A lysine on a helix of the target, just beyond a pair of phenylalanines, meets both chains of an antibody Fv in the starting model. The target is the Toprim domain of the recombination protein RecR from Cytophaga hutchinsonii. Nothing here is measured: structures and binding effects alike are computational predictions.

Target sequence: RVVCIVEDIRDVLAIENTNQYFGVYHVIGGVISPMERIGPDQLNINSLIERVITDTEIKEIILGLSPTMEGDTTAFFITKKLKSYPIKISTIARGIP

Starting Fv, numbered sequentially along each chain: VH: QVQLQQSGPRLVRPSQTLSLTCAISGDSISTRGVEWSWIRQSPSRGLEWLGRTYYSTSWNNDYAVSVKSRITVNPDTSRNQFTLQLNSVTPEDTALYYCARDYGSGSSDGVDAFDYWGQGTLVTVSS VL: QSALTQPASVSGSPGQSITISCTGTSSDVGFLNFVNWYQQHPDKAPKVLLYEVSKRPSGVSSRFSGSKSGNTASLTISGLQAEDQADYHCSSEGYDGLWVFGGGTKLTVL

Folding the sequences together gives this model.
């Protein structure tokens, strides 16, 4: 089982249009932004963490977040919460629109 | 109930290697969402996190910058324990050493903090 | 030198409220919500009081509360009791994924 983590539903559409990904998605609704006072509790990150921890059929997550400071901060948070689980964590290739 | 039992010598000579062992009961060293750390305490520096080991798809380690060149933390799954090795010690390494569990997952039972600690081992580095 | 700055000591009388500060940088305390507080009585290992800035583990009194503003986290103990006399340590996980601790604060109950 593979779950792709994206910021916005439009990212789902962009990835689907490649016809190269056939797994499922988790849309978190944004990125962590200390400047805008957006923390992980204001996003669908806690539900992602619970989903991945409780569903042992999930073996890989793919981080499809923006290559920005906020996207990297969000990726760090998710990775820290999941790093001690037997789950492969990878990043989506930049060539995918 | 989780218990961490420490063992190892209390006196180490300068330039030698400090070695400590932390035996785990009531939990497994490979438990999902758990990390295993060494922390030391001295009057001059207070608590100081040294490093950790944890299992995901393989064993991983992270070490504090201050000791990274001298430290190794090793898991031993067959004995359900982990060890600290700190090379080339000086008197500044004299401290009370703790092992600790970090239950850092997002699980409903997880407290993202050092929730279980060993009893502590006072290690003196002197001639 | 500890990575995080705490006052060396604070004191209060029974029934009062006291606050202990923990100041770091934008790379640790100011980065995310990875800030914890520990209570340590003499000759004992530290015990977690708060995690993720303000969350209390089961069994920790609601007299202990936490907050953060910018690069400074605060532990507040209300209704001070004699058994609160202990050392208090803050910790933070920084941008590099590594934990750092404050120097500790000795609380004296007068």
């Amino acid at each position: 089982r593979v779950v792709c983590i994206v910021e916005d539903i439009r990212d789902v559409l962009a990835i689907e249009n490649t016809n190269q990904y056939f797994g499922v998605y988790h849309v978190i609704g944004g990125v962590i932004s200390p400047m805008e006072r957006i923390g992980p509790d204001q996003l669908n990150i806690n539900s992602l963490i619970e989903r991945v921890i409780t569903d042992t059929e999930i073996k890989e997550i793919i981080l499809g977040l923006s290559p920005t400071m906020e996207g990297d901060t969000t990726a760090f948070f998710i990775t820290k919460k999941l790093k001690s689980y037997p789950i492969k964590i990878s990043t989506i290739a930049r060539g995918i629109p | 109930q989780v218990q961490l039992q420490q063992s190892g010598p209390r006196l180490v000579r300068p330039s030698q290697t400090l070695s400590l062992t932390c035996a785990i009961s009531g939990d497994s060293i490979s438990t999902r969402g758990v990390e295993w750390s060494w922390i030391r305490q001295s009057p001059s520096r207070g608590l100081e996190w040294l490093g950790r080991t944890y299992y995901s798809t393989s064993w991983n380690n992270d070490y504090a910058v201050s000791v990274k060149s001298r430290i190794t933390v090793n898991p031993d799954t067959s004995r359900n324990q982990f060890t600290l090795q700190l090379n080339s010690v000086t008197p500044e390494d004299t401290a009370l050493y703790y092992c600790a569990r970090d239950y850092g997952s997002g699980s409903s039972d997880g407290v993202d903090a050092f929730d279980y600690w060993g009893q502590g081992t006072l290690v003196t580095v002197s001639s | 030198q500890s990575a995080l700055t705490q006052p060396a000591s604070v004191s209060g009388s029974p029934g009062q409220s006291i606050t202990i500060s923990c100041t770091g940088t934008s790379s640790d305390v100011g980065f995310l919500n990875f800030v914890n507080w520990y209570q340590q009585h003499p000759d004992k290992a530290p015990k977690v009081l708060l995690y993720e800035v303000s969350k209390r583990p089961s069994g920790v009194s609601s007299r202990f509360s936490g907050s953060k503003s910018g690069n400074t986290a605060s532990l507040t103990i209300s209704g001070l009791q004699a058994e609160d006399q202990a050392d208090y340590h803050c910790s933070s996980e920084g941008y590099d994924g590594l934990w750092v601790f404050g120097g500790g604060t000795k609380l004296t109950v007068l």

The lysine, target K80, forms salt bridges with heavy D112 and light E93, while target K81 pairs with heavy D112 and light E52. Light F31, L32 and F34 together cover target T73, F76, F77 and K80. The heavy chain's first and second CDR loops meet the target loop that follows the helix, from K83 to P86. Each mutant is compared with the baseline, the best design so far.

The first mutation, heavy S107V, replaces a CDR-H3 serine that grazes target I53 and Y85. Checked in silico, it looks like a wash, and the baseline stands. The valine settles against target I53, a reasonable pairing of aliphatic side chains, but apparently too small a gain to matter.

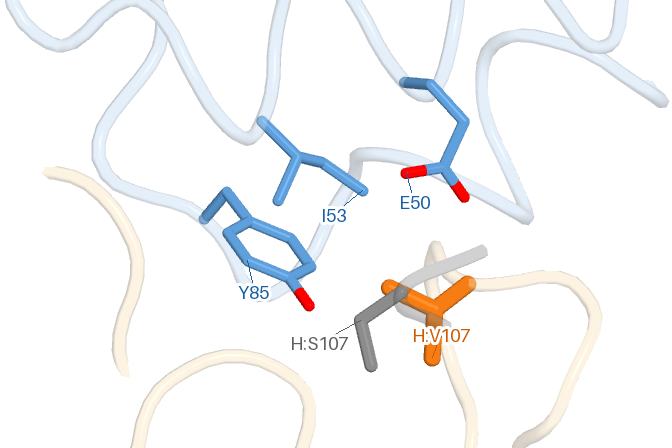
Heavy S107V beside target E50, I53 and Y85, with the old side chain gray, the new one orange and target residues blue. Here and below, any dashes link polar atoms that lie close in one sampled model; the discussion ignores those that don't recur across predictions.

Heavy G33A adds a methyl group to a CDR-H1 glycine whose backbone hydrogen-bonds to that of target S84. Carrying it, the modelled complex appears less stable than the baseline, so the glycine stays. The mutant cannot be placed reliably on the target. The close approach of the backbones may require glycine's small size or conformational freedom.

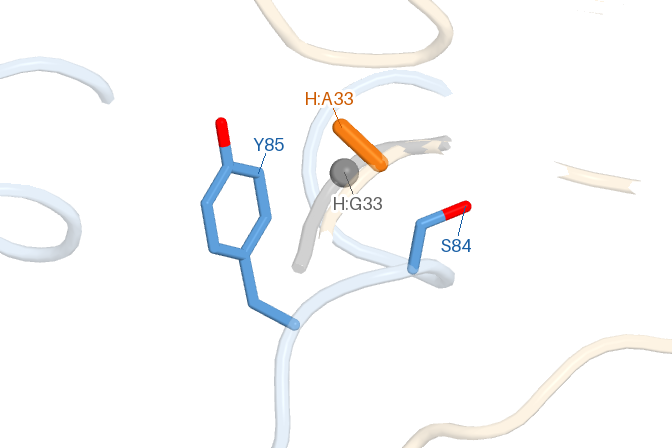
Heavy G33A with target S84 and Y85.

In CDR-H2, heavy Y55S removes an aromatic ring in faint contact with target S84 and Y85. Given this mutation, predicted binding rises, and the mutant becomes the baseline. The serine only brushes target K83, S84 and Y85. Elsewhere, heavy S105 and S108 gain backbone hydrogen bonds to target Y85 and E50, respectively, while heavy Y54 loses its packing against target S84. Removing the ring may let the heavy loops seat differently, to the advantage of CDR-H3.

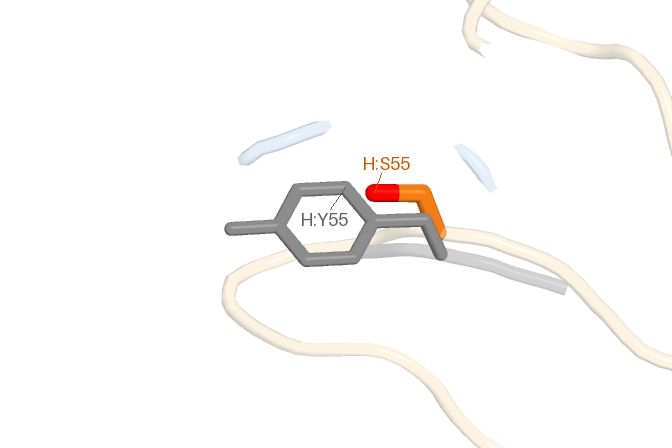
Heavy Y55S, with no target residue near enough to draw.

Next door, heavy S56F puts a ring in place of a serine that skims target K83, Y85 and P86. Following this mutation, the Fv is predicted to bind far more weakly, and the serine is retained. No dependable bound arrangement emerges. A plausible reading is that the target loop leaves too little room for a phenyl group.

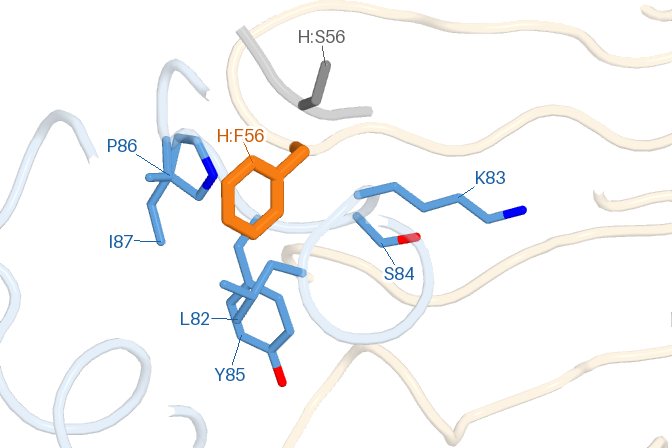
Heavy S56F overlaid on the baseline pose, with target L82 through I87.

Heavy Y103G strips the side chain from a CDR-H3 tyrosine that has no persistent target contact. This mutant is expected to bind about as avidly as the baseline and is not adopted. The glycine also stays clear of the target. Hydrogen bonds from heavy G106 to target K81 and from heavy S108 to target E50 disappear, while heavy Y54 returns to target S84. Either these shifts offset one another or they contribute little.

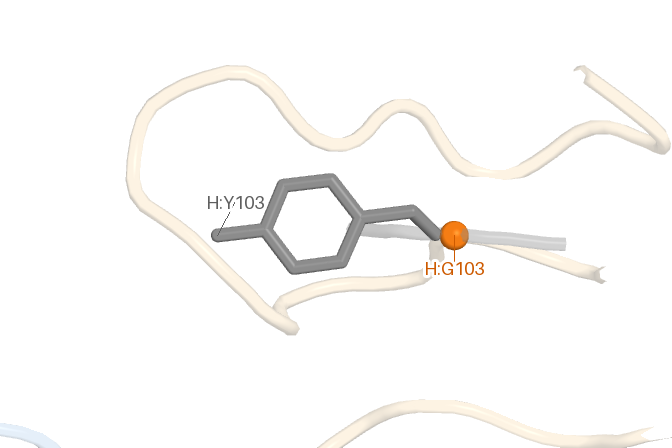
Heavy Y103G, with no target residue within drawing range.

Heavy R32A shortens a CDR-H1 arginine that lies against target Y85 and P86. For predicted binding, the mutation is neutral, and the baseline is unchanged. Alanine still meets target Y85; heavy Y54 regains target S84, and heavy S108 loses its backbone hydrogen bond to target E50. The outer part of the arginine seems dispensable.

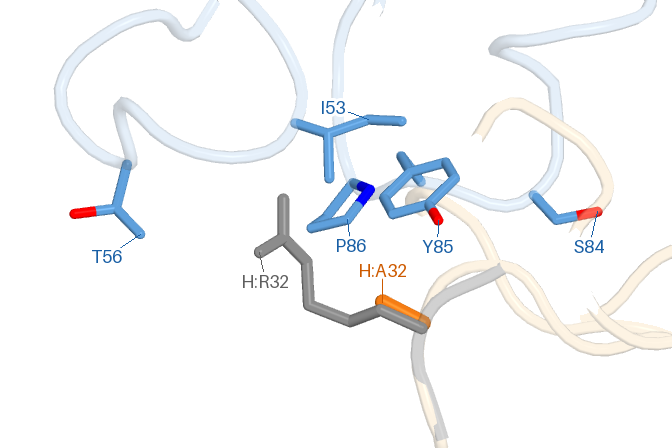
Heavy R32A among target I53, Y85 and P86.

In CDR-L1, light F34D substitutes a carboxylate for a ring resting on target F77 and K80. In silico, the exchange looks about even, and it is not carried forward. The aspartate forms a salt bridge with target K81. Heavy E35 and Y54 gain packing against target S84, as does light F31 against target P34, but heavy S105, G106 and S108 lose backbone hydrogen bonds. The new interactions probably just repay what is given up.

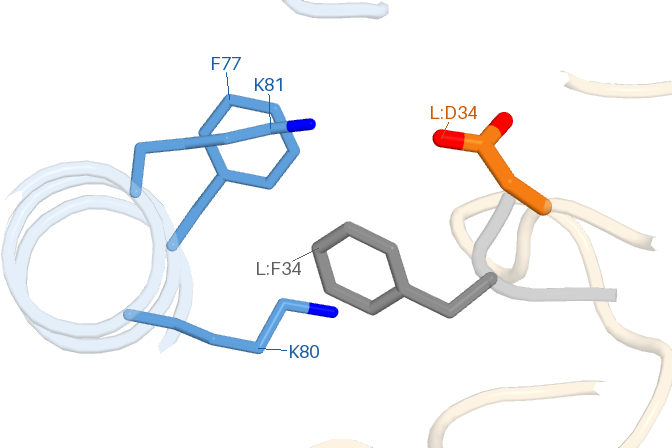
Light F34D facing target F77, K80 and K81.

Heavy T57V exchanges hydroxyl for methyl on a CDR-H2 threonine that leans on target P86. With it, the computed complex appears about as stable as the baseline, which keeps its threonine. Valine makes only glancing contact with target Y85, P86 and I87. The side chains share a branched shape, so the hydroxyl itself seems unimportant.

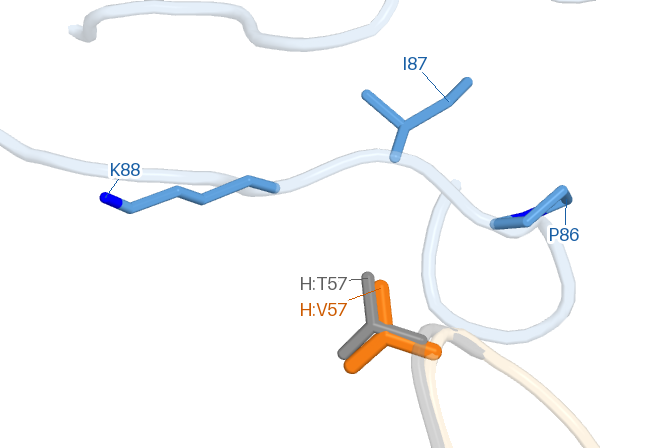
Heavy T57V alongside target P86, I87 and K88.

Light Y95R places a positive charge in CDR-L3, where the tyrosine just reaches target F76. Predicted binding rises with this mutation, and it joins heavy Y55S in the baseline. The arginine lies loosely by target M69 and F76, with no new salt bridge or hydrogen bond. These contacts do not explain the gain.

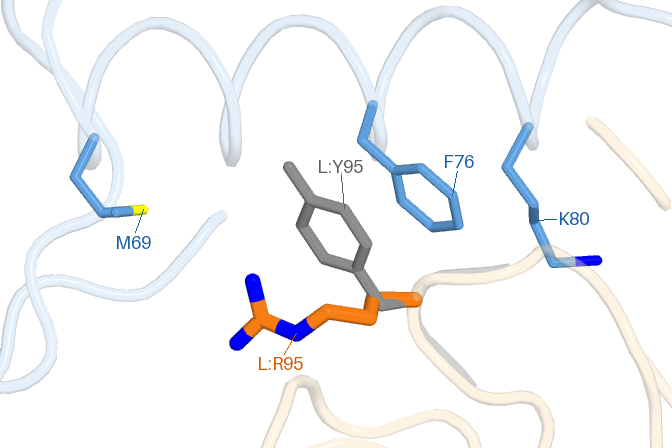
Light Y95R near target M69, F76 and K80.

Heavy T57S removes the methyl branch from the CDR-H2 threonine, which in this baseline skirts target Y85 through K88. After the mutation, the Fv is predicted to bind more weakly, so threonine remains. Serine keeps only a slight contact with target P86. Light F31 loses its packing against target T73, although light K55 gains a salt bridge to target D41. Since valine was tolerated on the earlier baseline, the branched shape may be what counts.

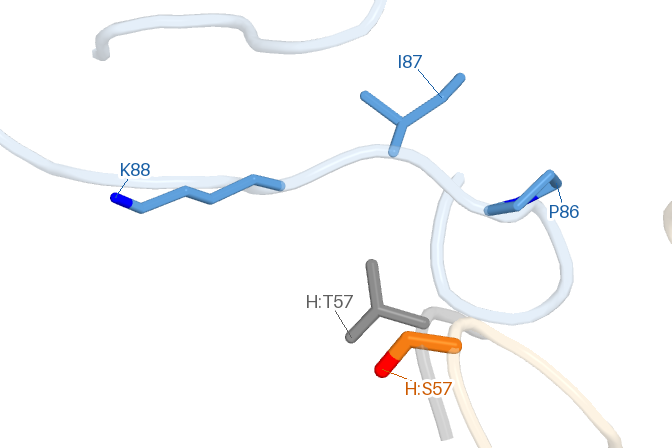
Heavy T57S alongside target P86, I87 and K88.

Heavy R32A returns in a new setting, where the arginine hydrogen-bonds to the backbone of target I53 as well as covering target Y85 and P86. By prediction, the mutant should bind about as avidly as the baseline, and it is set aside. Alanine preserves only the contact with target Y85. The lost hydrogen bond may be worth little because water can satisfy the same groups.

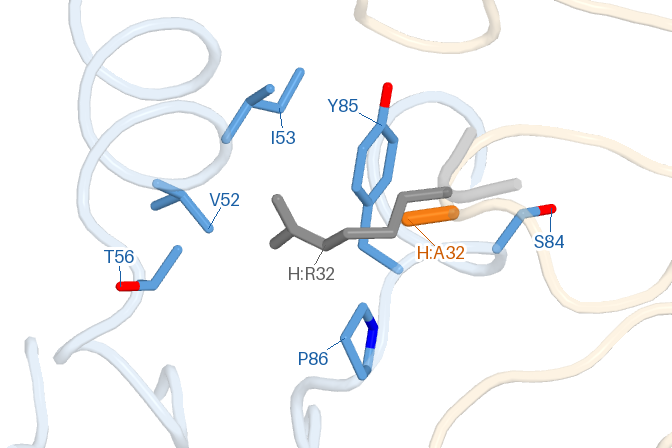
Heavy R32A with target V52, I53, Y85 and P86.

Heavy S107H introduces an imidazole ring at the CDR-H3 serine, now at the fringe of target E50 and I53. The mutation is neutral for computed binding, and serine stays. Histidine merely grazes target I53 and Y85. Taken with the valine mutant, this suggests a permissive position at the rim of the interface.

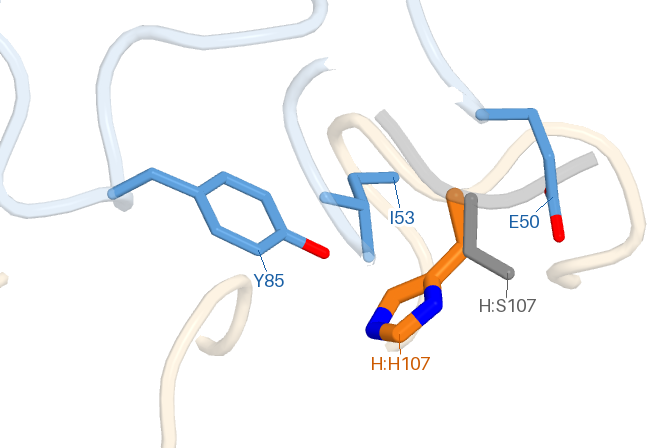
Heavy S107H beside target E50, I53 and Y85.

Light E93L replaces a CDR-L3 glutamate that lies along target K80 and forms salt bridges with target K80 and K83. Checked in silico, it looks like an upgrade, and it enters the baseline. Leucine nestles against target F76 and K80, while heavy T57 gains packing against target I87 and light F34 against target K81. A lysine offers a hydrocarbon stem as well as a charged tip. Leucine probably suits that stem and the nearby ring, and avoids the cost of stripping water from a carboxylate.

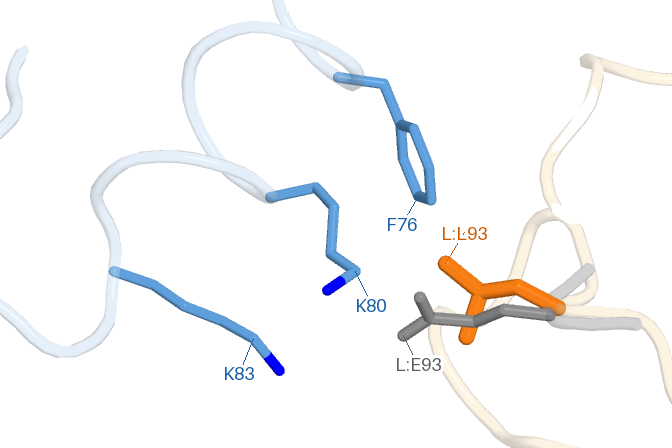
Light E93L with target F76, K80 and K83.

Heavy S56W installs an indole where the serine lightly contacts target K83, Y85 and P86. Carrying it, the modelled complex appears far less stable than the baseline, and the mutation is discarded. The mutant has no well-defined position on the target. Tryptophan thus echoes phenylalanine, supporting the inference that space here is tight even though the serine touches little.

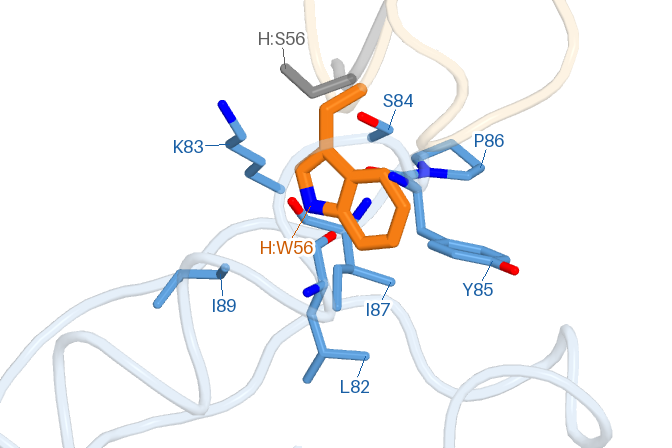
Heavy S56W overlaid on the baseline pose, with target L82 through I87 and I89.

Heavy D112W trades the CDR-H3 aspartate that pairs with target K80 and K81 for a large, uncharged ring system. Given this mutation, predicted binding drops steeply, and the aspartate is kept. There is no trustworthy bound structure to inspect. Loss of the salt bridges and added bulk are both likely causes, and this mutant cannot separate them.

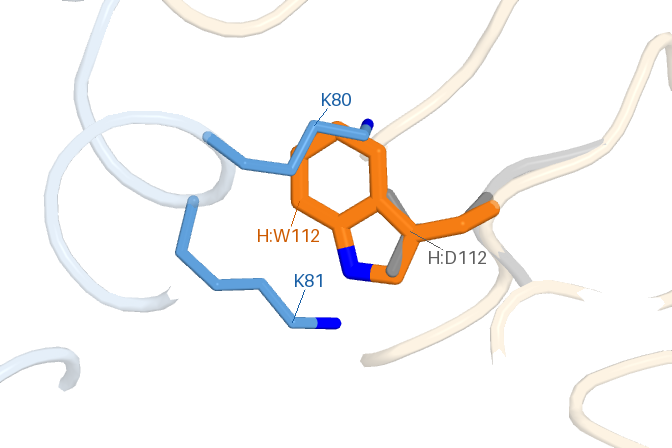
Heavy D112W overlaid on the baseline pose, with target K80 and K81.

Heavy G33T puts a branched side chain on the glycine that bonds, backbone to backbone, with target S84. Following it, the Fv is expected to bind much more weakly, so glycine is retained. Threonine hardly reaches target S84, and the backbone bond is gone. So are the hydrogen bonds from heavy E35 to target S84 and from heavy R32 to target I53, along with the packing of heavy T57 against target I87. Heavy R32 and S56 make new contacts with target S84, evidently without compensating. As with alanine, a side chain here seems to spoil the fit between the loops.

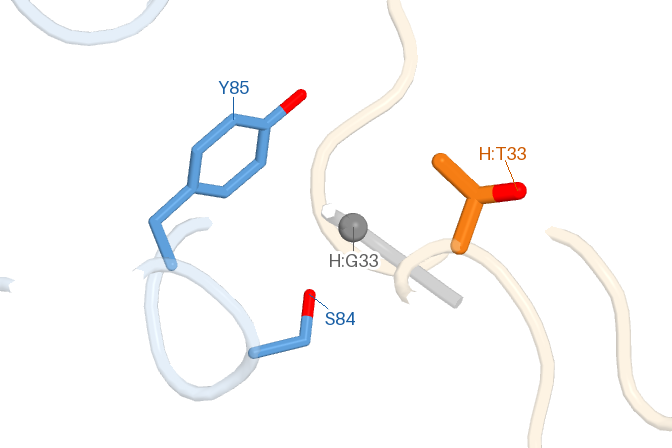
Heavy G33T with target S84 and Y85.

Heavy R32S offers a small polar residue in place of the arginine that bonds to the backbone of target I53 and rests on target Y85 and P86. The mutant is predicted to bind about as avidly as the baseline, which stands. Serine, like alanine, keeps the contact with target Y85, suggesting that a short side chain is enough here.

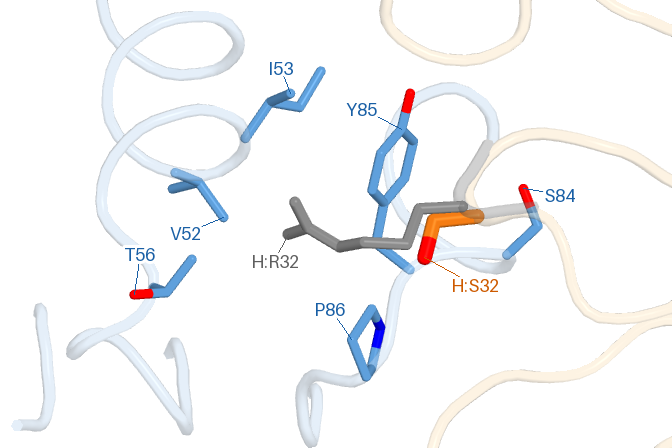
Heavy R32S among target I53, Y85 and P86.

The best design overall is heavy Y55S + light Y95R + light E93L. Its predicted binding is far better than that of the starting Fv, although confidence in the modelled interface is only moderate.

Final sequence: VH: QVQLQQSGPRLVRPSQTLSLTCAISGDSISTRGVEWSWIRQSPSRGLEWLGRTYSSTSWNNDYAVSVKSRITVNPDTSRNQFTLQLNSVTPEDTALYYCARDYGSGSSDGVDAFDYWGQGTLVTVSS VL: QSALTQPASVSGSPGQSITISCTGTSSDVGFLNFVNWYQQHPDKAPKVLLYEVSKRPSGVSSRFSGSKSGNTASLTISGLQAEDQADYHCSSLGRDGLWVFGGGTKLTVL

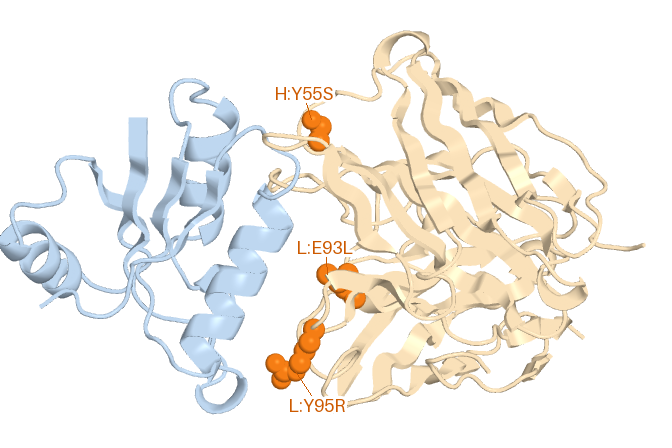
The whole final complex, with the target pale blue, the Fv pale orange and the side chains that differ from the start as orange spheres.

Along the target helix, the predictions favor nonpolar cover combined with selectively placed acids. Light F31, L32 and F34 spread over target T73, F76, F77 and the adjacent lysines, though light position 34 also accepts an aspartate that pairs with target K81. Leucine is preferred to glutamate at light position 93, against target F76 and K80. Heavy D112 bridges to target K80 and K81 and should not give way to a bulky aromatic residue. Light E52 and heavy E35 pair with target K81 and K83, respectively, but their importance is untested. Arginine is favored over tyrosine at light position 95, for no evident structural reason.

Along the target loop, the predictions favor small residues and close backbone contact: glycine at heavy position 33 opposite target S84, serine at heavy positions 55 and 56, and a branched threonine or valine at heavy position 57. Heavy positions 32, 103 and 107 tolerate the substitutions tried without benefiting from them. The features to avoid here are a side chain at heavy position 33, an aromatic ring at heavy position 55 or especially 56, and loss of the branch at heavy position 57.